Substitutions at the interface between a nanobody and a plant chitinase

The target is a chitinase, a chitin-cleaving enzyme, from a flowering plant (Mesangiospermae), and the sequence used may be a single domain of the protein. The site studied is a patch of helices and loops, and the binder is a 117-residue nanobody (VHH).

Target sequence: MFSNYNYNQAGQALKLDLINDPDRVATDAVVSFKTAIWFWMTPQANKPSSHDVIIGRWTPSDADRSAGRVSGYGVITNIINGGVECGQGQNDKVASRIGFFSRYCDIFGIGYGNNLDCYGQRPFA

Starting nanobody: QVQLQESGGGLVEAGGSLRLSCLGSGLLASYFYGGWFRQAPGKEREFVASIHKKPDNTNYADSVKGRFTISRDNAKNTVYLQMSSLKPEDTAVYYCAGHSIFRGSVWGQGTQVTVSS

Modelled complex:
């Protein structure tokens, strides 16, 4: 779910007014894809970009380690939607994400890595 | 319909061991991700351990690392939780859960583990 802050930042990067026309993210296919890529590539507040995590450029801080946040697919789920999906133990969305991730890893012939869920991670602040 | 049944709970003294079993169908599906969760009286359900269909991919809550081991036997459609060095704070109802992409989460009925001091 995008906040007004994220809509404004995405709009600035895409040269669009997404604060006043946010429905374009859902209804315009090009805007939708560009916004998703922007979100994947852009660090937000106190969390890394998903890109930096998946390519191994992110090193957890002491605060991250204390919160159980470690490199792996699980912390990417935490970046994307951790306040809803992480740290509460049980969540169908977390498992579904792992299922699709695993399928695409199998198709590409690559390993899954470690730390696939965020069940024991506290959300980013 | 996927059904999960826990067994192996009981009363055990602190420092002891138990092995929980979760028997089910569908746990061997290629997208299956599953685990053990527990709920102590007056507390919310919490994560214990998780396992992927490729069983070398496991994860554990910090409170159980080094004491509990999750594993699976695909031929028996069973997921296990080997618990050792049990503490009174491990007292809870233990639930197994599995996930199918097409059917969502499936939960067992729970098995009581009671650790006396």
């Amino acid at each position: 779910m995008f906040s007004n802050y994220n809509y404004n930042q995405a709009g600035q990067a895409l040269k669009l007014d997404l604060i006043n026309d946010p429905d374009r993210v859902a209804t315009d296919a090009v805007v939708s894809f560009k916004t998703a890529i922007w979100f994947w590539m852009t660090p937000q507040a106190n969390k890394p970009s998903s890109h930096d995590v998946i390519i191994g450029r992110w090193t957890p801080s002491d605060a991250d380690r204390s919160a159980g946040r470690v490199s792996g697919y699980g912390v990417i789920t935490n970046i994307i939607n951790g306040g809803v999906e992480c740290g509460q133990g049980q969540n169908d969305k977390v498992a579904s994400r792992i299922g699709f991730f695993s399928r695409y890893c199998d198709i590409f012939g690559i390993g899954y890595g470690n730390n696939l869920d965020c069940y024991g991670q506290r959300p980013f602040a | 319909q996927v059904q999960l049944q826990e067994s192996g709970g009981g009363l055990v003294e602190a420092g002891g061991s138990l092995r929980l079993s979760c028997l089910g169908s569908g746990l061997l599906a290629s997208y299956f991700y599953g685990g053990w969760f527990r709920q102590a009286p007056g507390k919310e359900r919490e994560f214990v351990a998780s396992i992927h269909k490729k069983p070398d991919n496991t994860n554990y809550a910090d409170s159980v690392k080094g004491r509990f081991t999750i594993s699976r036997d695909n031929a028996k459609n069973t997921v296990y939780l080997q618990m050792s060095s049990l503490k009174p704070e491990d007292t809870a109802v233990y639930y197994c859960a599995g996930h199918s992409i097409f059917r969502g989460s499936v939960w067992g009925q729970g098995t009581q583990v009671t650790v006396s001091s």

Residues are numbered sequentially along each chain, without an antibody numbering scheme. The helical part of the site includes target D92, A95, S96, I98, G99, F100, S102 and D106, while its loops supply G89, Q90, the stretch from Y112 to D117, and Y119. The starting nanobody meets this surface with its three binding loops, CDR1 to CDR3, and several framework residues. All structures and changes in binding described here are computed predictions, not measurements. Each mutant is made from, and compared with, the current lead, meaning the best design up to that point. Substitutions always refer to the nanobody.

1. H52V, in CDR2, is predicted to be deleterious. The histidine hydrogen-bonds to target S102 and rests against target Y112 and L116, whereas the mutant cannot be placed on the target with confidence. Valine is shorter and has no polar group, so it probably cannot bridge the helix and the loop in the same way.

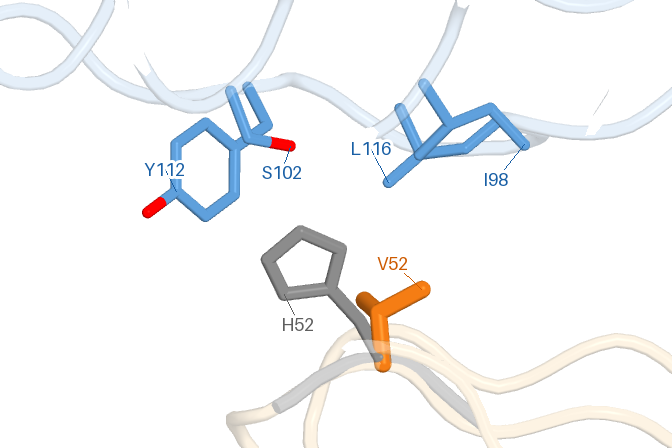
H52V overlaid on the earlier pose, with the old side chain in gray, the new one in orange and target I98, S102, Y112 and L116 in blue. Each close-up shows one of several predicted models, with close polar atoms joined by dashes; the text counts only contacts that most of the models share.

2. The CDR3 substitution H99L is also predicted to be deleterious. Nanobody H99 lies against target D92 and A95 and forms a hydrogen bond with the backbone of target S96. No reliable binding arrangement emerges with leucine, which cannot make that bond and may be a poor neighbour for the charged aspartate. The starting design remains the current lead.

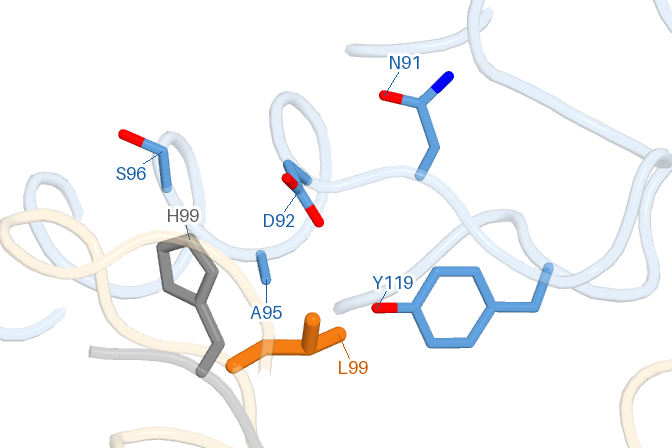
H99L overlaid on the earlier pose, near target D92, A95 and S96.

3. I101F, also in CDR3, is predicted to be beneficial. Isoleucine contacts target G99 and F100, and phenylalanine keeps both while reaching target R103. Glycine leaves the helix surface exposed, and a broad, flat ring plausibly covers it better than a branched side chain. Elsewhere, nanobody H52 gains packing against target S102, and nanobody N57 against target Y112. This mutant becomes the current lead.

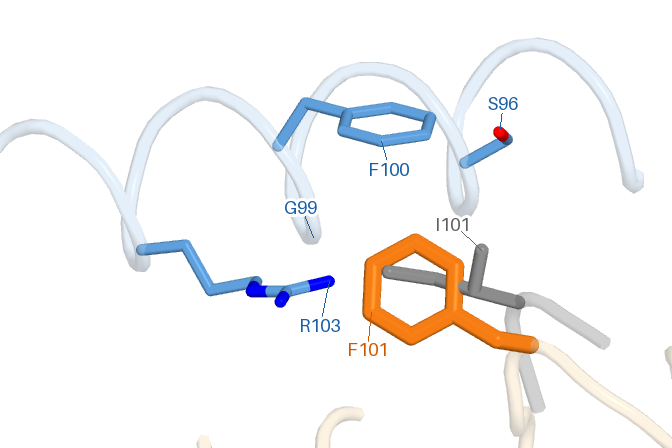
I101F beside target S96, G99, F100 and R103.

4. For D56Y/G104V/S105T, the predicted effect is strongly deleterious. In the current lead, nanobody D56 only grazes target N114, and nanobody G104 only grazes target D92, while nanobody S105 hydrogen-bonds to target Q90 and D92. The mutant has no dependable pose. All three substitutions add bulk, so crowding is possible, but this comparison cannot assign the loss to any one of them.

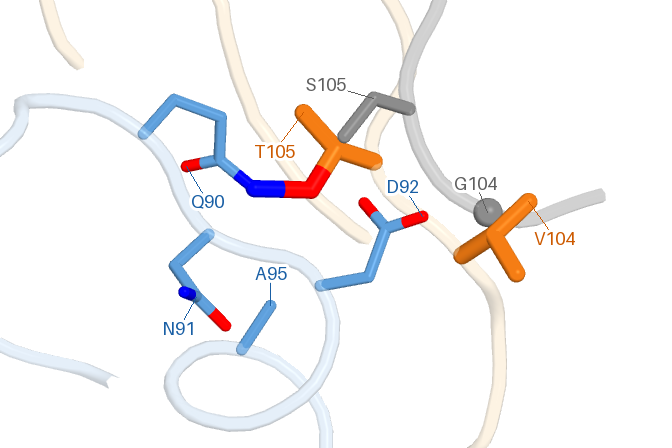
S105T and G104V with target Q90, N91, D92 and A95.

5. N57A, in CDR2, is predicted to be beneficial. The asparagine sits against target Y112, whereas the alanine contacts target L116. A small nonpolar side chain may suit this hydrophobic part of the loop better than an amide, which is costly to shield from water without a hydrogen-bonding partner. The current lead now carries N57A/I101F.

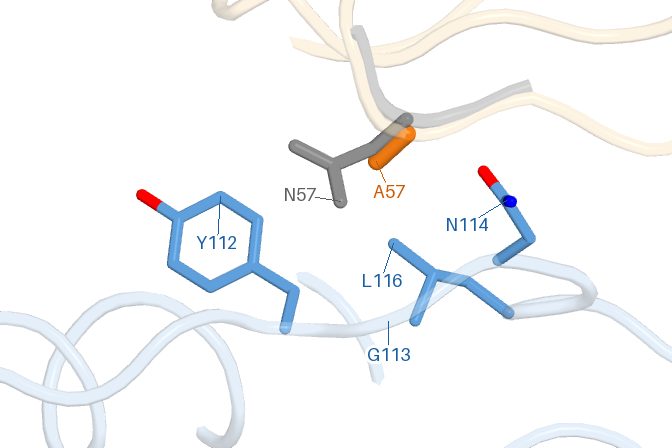
N57A beside target Y112, G113, N114 and L116.

6. H52L is predicted to be strongly deleterious. The histidine it replaces packs against target S102, Y112 and L116 and hydrogen-bonds to the serine. Leucine is closer to histidine in size than valine is, yet it too yields no confident complex, suggesting that hydrophobic bulk cannot stand in for a polar ring.

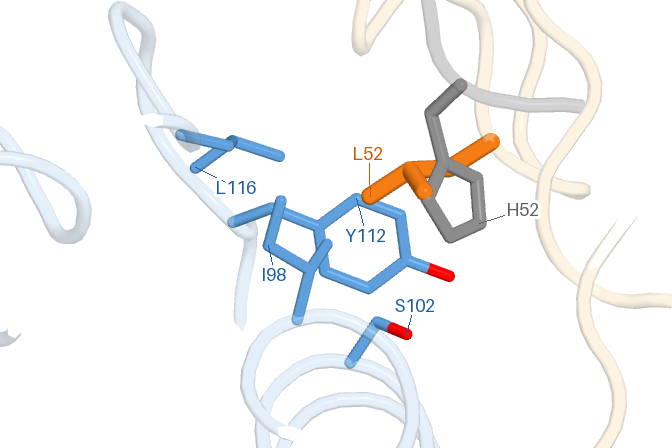
H52L among target I98, S102, Y112 and L116.

7. In CDR1, F32Q has a strongly deleterious predicted effect. The phenylalanine covers target A95, I98 and G99, a nonpolar patch on the helix, and the glutamine mutant cannot be positioned reliably. A flexible, polar amide is probably a poor match for this surface.

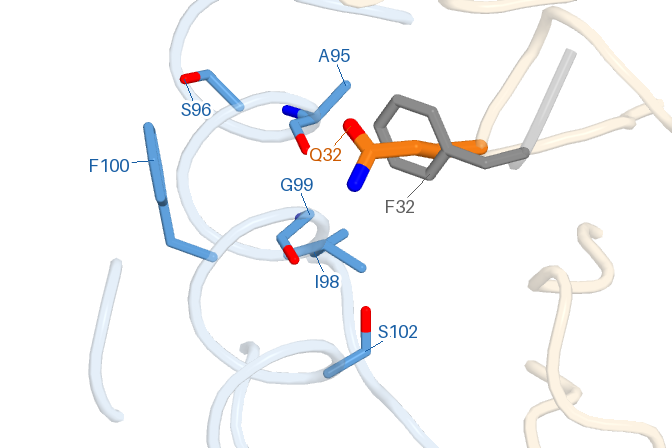
F32Q overlaid on the earlier pose, near target A95, I98 and G99.

8. H52N is predicted to be strongly deleterious. Asparagine can sometimes mimic the hydrogen bonding of histidine, but here no credible pose results. Polarity alone thus appears insufficient: the ring may be needed to reach target S102 while also lying against target Y112 and L116.

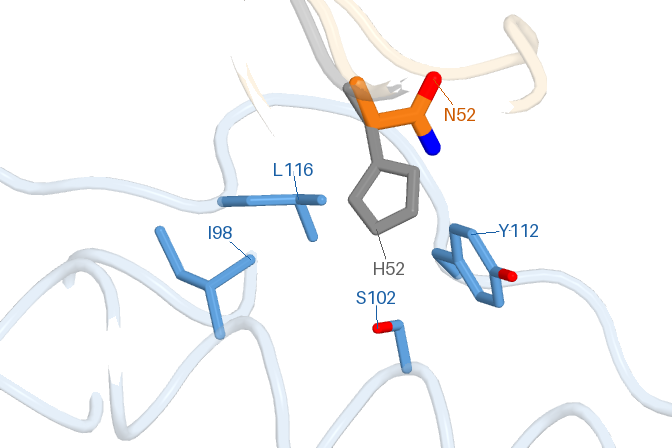
H52N overlaid on the earlier pose, with target I98, S102, Y112 and L116.

9. The prediction for S105R, in CDR3, is strongly deleterious. The serine hydrogen-bonds to target Q90 and D92, packs against the glutamine and has a further backbone hydrogen bond with the aspartate. Although arginine could in principle pair with target D92, the mutant has no well-defined placement. Its long side chain probably does not fit where a short hydroxyl makes close contacts.

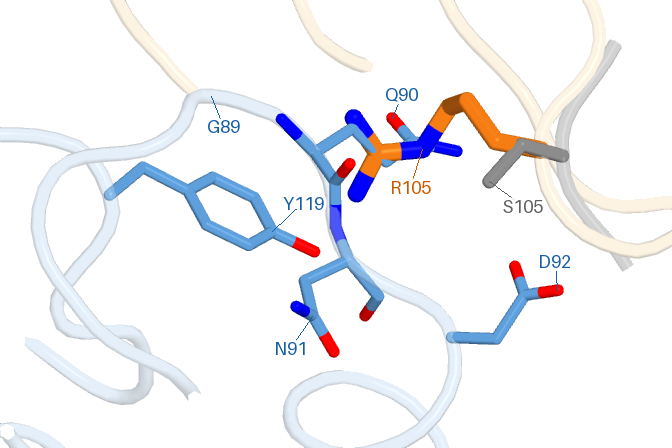
S105R overlaid on the earlier pose, near target Q90, D92 and Y119.

10. F32L is predicted to be strongly deleterious. Leucine preserves the nonpolar character facing target A95, I98 and G99, but, like glutamine, gives no trustworthy complex. Together the two mutants suggest that this patch favors the size and flat face of phenylalanine as well as its hydrophobicity.

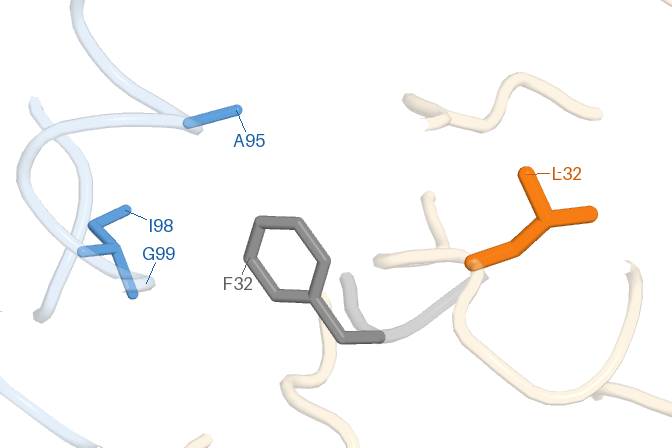
F32L beside target A95, I98 and G99.

11. The combination S30D/H52L/S105T is predicted to be strongly deleterious. Nanobody S30 has no stable target contact, whereas nanobody H52 bonds to target S102 and nanobody S105 to target Q90 and D92. The mutant's own contacts cannot be assigned with confidence. H52L was highly unfavorable alone and could account for the result, which therefore says little about the other two substitutions.

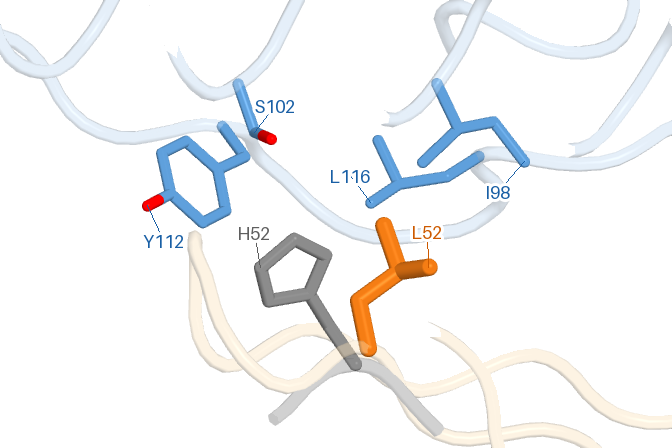
H52L from the triple mutant, overlaid on the earlier pose with target I98, S102, Y112 and L116.

12. The combination A29S/S30D/S105T is predicted to be beneficial. Nanobody positions 29 and 30 make no lasting contact before or after. At position 105, threonine retains the hydrogen bonds to target Q90 and D92 and the packing against the glutamine, though the backbone bond with the aspartate is lost. The shared hydroxyl probably explains why threonine fits, but the contacts do not explain the gain, and no single substitution can be credited. All three join N57A/I101F in the current lead.

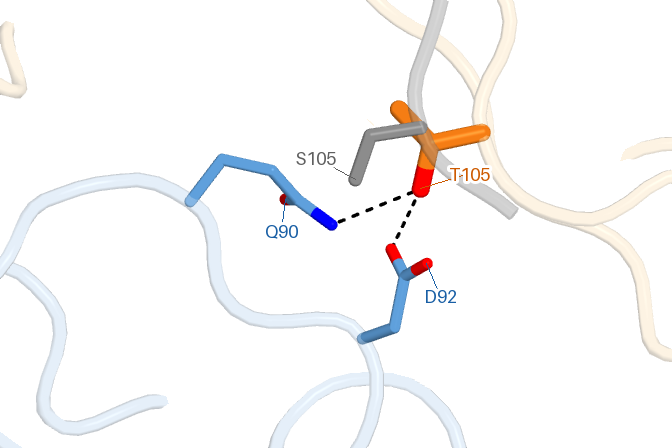
S105T with target Q90 and D92.

13. Applied to the new current lead, H52L is again predicted to be strongly deleterious. The histidine still bonds to target S102 and contacts target Y112 and L116, and its replacement again leaves the pose unresolved. The substitutions gained elsewhere do not appear to lessen the dependence on this residue.

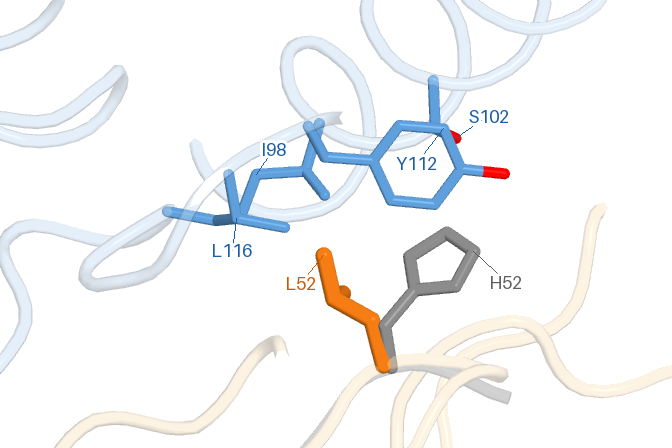
H52L overlaid on the earlier pose, among target I98, S102, Y112 and L116.

14. G104K, in CDR3, has a strongly deleterious predicted effect. The glycine has no consistent target contact, and the lysine merely brushes target D92. Larger changes appear in CDR1: nanobody Y31 gains contacts with target S102 and R103 and a hydrogen bond to target D106, while nanobody F32 loses target A95 and G99. Glycine may permit a loop shape that keeps the phenylalanine seated on the helix, and the new contacts apparently do not compensate for disturbing it.

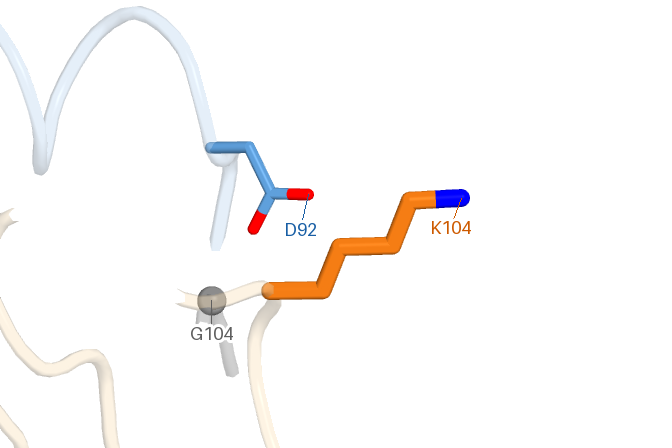
G104K near target D92.

15. H52L/P55G/G104K is predicted to be strongly deleterious. Of the three original residues, only the histidine steadily engages the target, at S102, Y112 and L116, and the mutant gives no reliable arrangement. Both H52L and G104K are highly unfavorable individually, so the effect of replacing a rigid proline with a flexible glycine cannot be separated out.

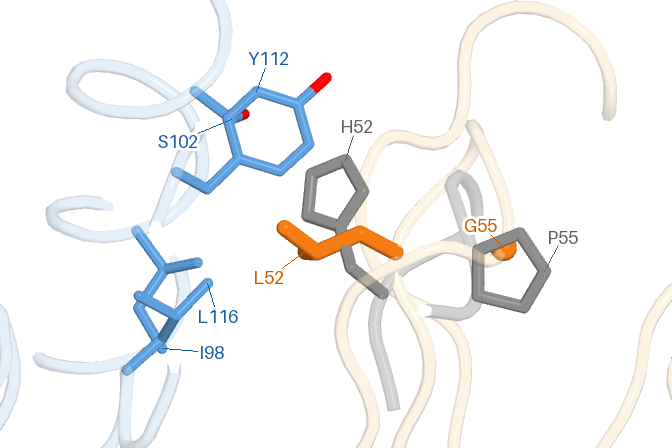
H52L and P55G with target I98, S102, Y112 and L116.

16. G34M, in CDR1, is predicted to be neutral. Neither glycine nor methionine makes a persistent contact with the target, so the added side chain seems to be accommodated without contributing to the interface. The substitution is not carried forward.

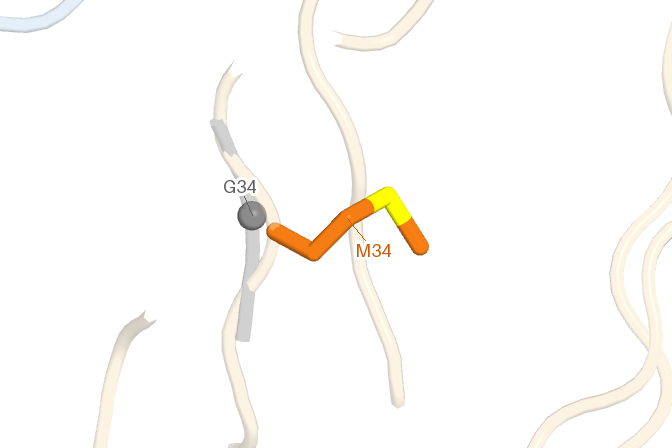
G34M, with no target residue close enough to be drawn.

17. For Y33F, also in CDR1, the prediction is strongly deleterious. The tyrosine packs against target I98, L116, D117 and Y119 and hydrogen-bonds to the aspartate. Phenylalanine lacks only the hydroxyl, yet the mutant cannot be confidently placed. This points to the bond with target D117 as an important anchor, perhaps because a carboxylate partly covered by the ring needs a donor nearby.

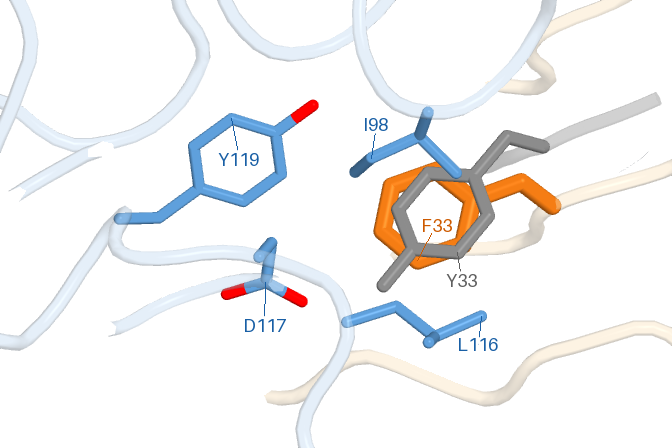
Y33F among target I98, L116, D117 and Y119.

18. F32L, now made in the background containing A29S/S30D/S105T, is once more predicted to be strongly deleterious. The phenylalanine still lies across target A95, I98 and G99, and leucine again gives no convincing pose. The same outcome in two backgrounds supports the inference that the ring matters here.

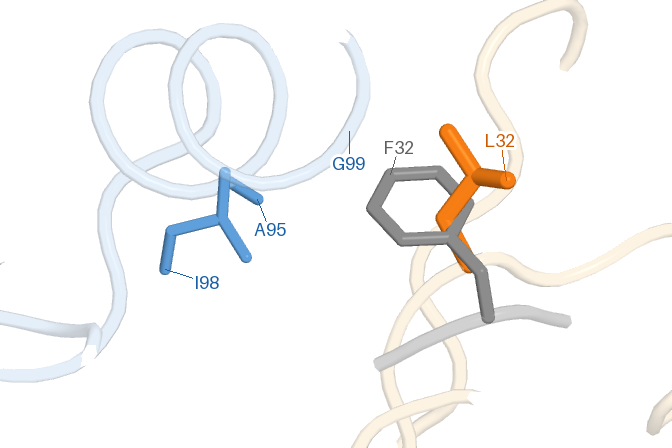
F32L with target A95, I98 and G99.

The best design overall is mutant 12, which carries A29S/S30D/N57A/I101F/S105T. It is predicted to bind far better than the starting nanobody, although confidence in its modelled interface is only moderate.

Final nanobody: QVQLQESGGGLVEAGGSLRLSCLGSGLLSDYFYGGWFRQAPGKEREFVASIHKKPDATNYADSVKGRFTISRDNAKNTVYLQMSSLKPEDTAVYYCAGHSFFRGTVWGQGTQVTVSS

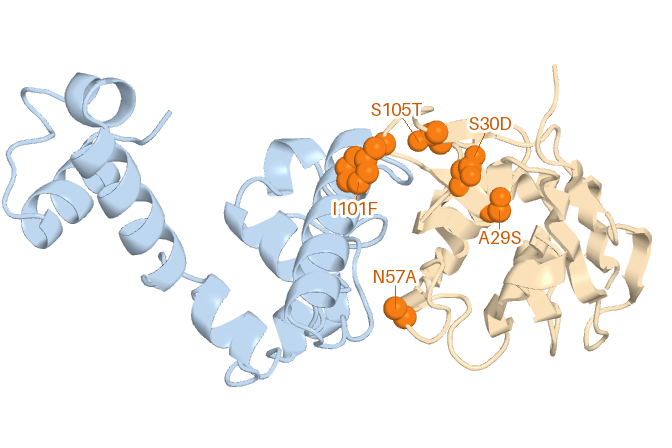
The final complex, with the target in pale blue, the nanobody in pale orange and the side chains that differ from the start as orange spheres.

Against this chitinase, the predictions favor a binder that lays aromatic rings on the helix and holds short hydrogen-bonding contacts alongside them. Nanobody F32 covers target A95, I98 and G99, and nanobody F101 covers target G99 and F100, although its contact with target R103 does not persist in the final design. Two further rings combine packing with a polar bond: nanobody Y33 to target D117, and nanobody H52 to target S102. Smaller side chains are favored at nanobody position 57, where alanine meets target L116, and at position 105, where serine or threonine offers a hydroxyl to target Q90 and D92. Histidine is preferred to leucine at nanobody position 99, though in the final design it only packs against target D92 and A95.

Other contacts in the final model come from positions that were never varied, so their preferences are unknown. Nanobody S50 and N59 hydrogen-bond to target D117, nanobody K54 forms a salt bridge with target D106, and nanobody T58 makes backbone bonds with target N114 and N115. The framework aromatics F37, F47 and W107 together cover target G89, Q90 and Y119.

The predictions disfavor replacing the rings at nanobody positions 32 and 52 with aliphatic or amide side chains, removing the hydroxyl at position 33, and placing long basic residues at positions 104 or 105, despite the nearby target D92. Even apparently conservative substitutions can carry a large predicted cost when they remove the particular shape or donor that a contact uses.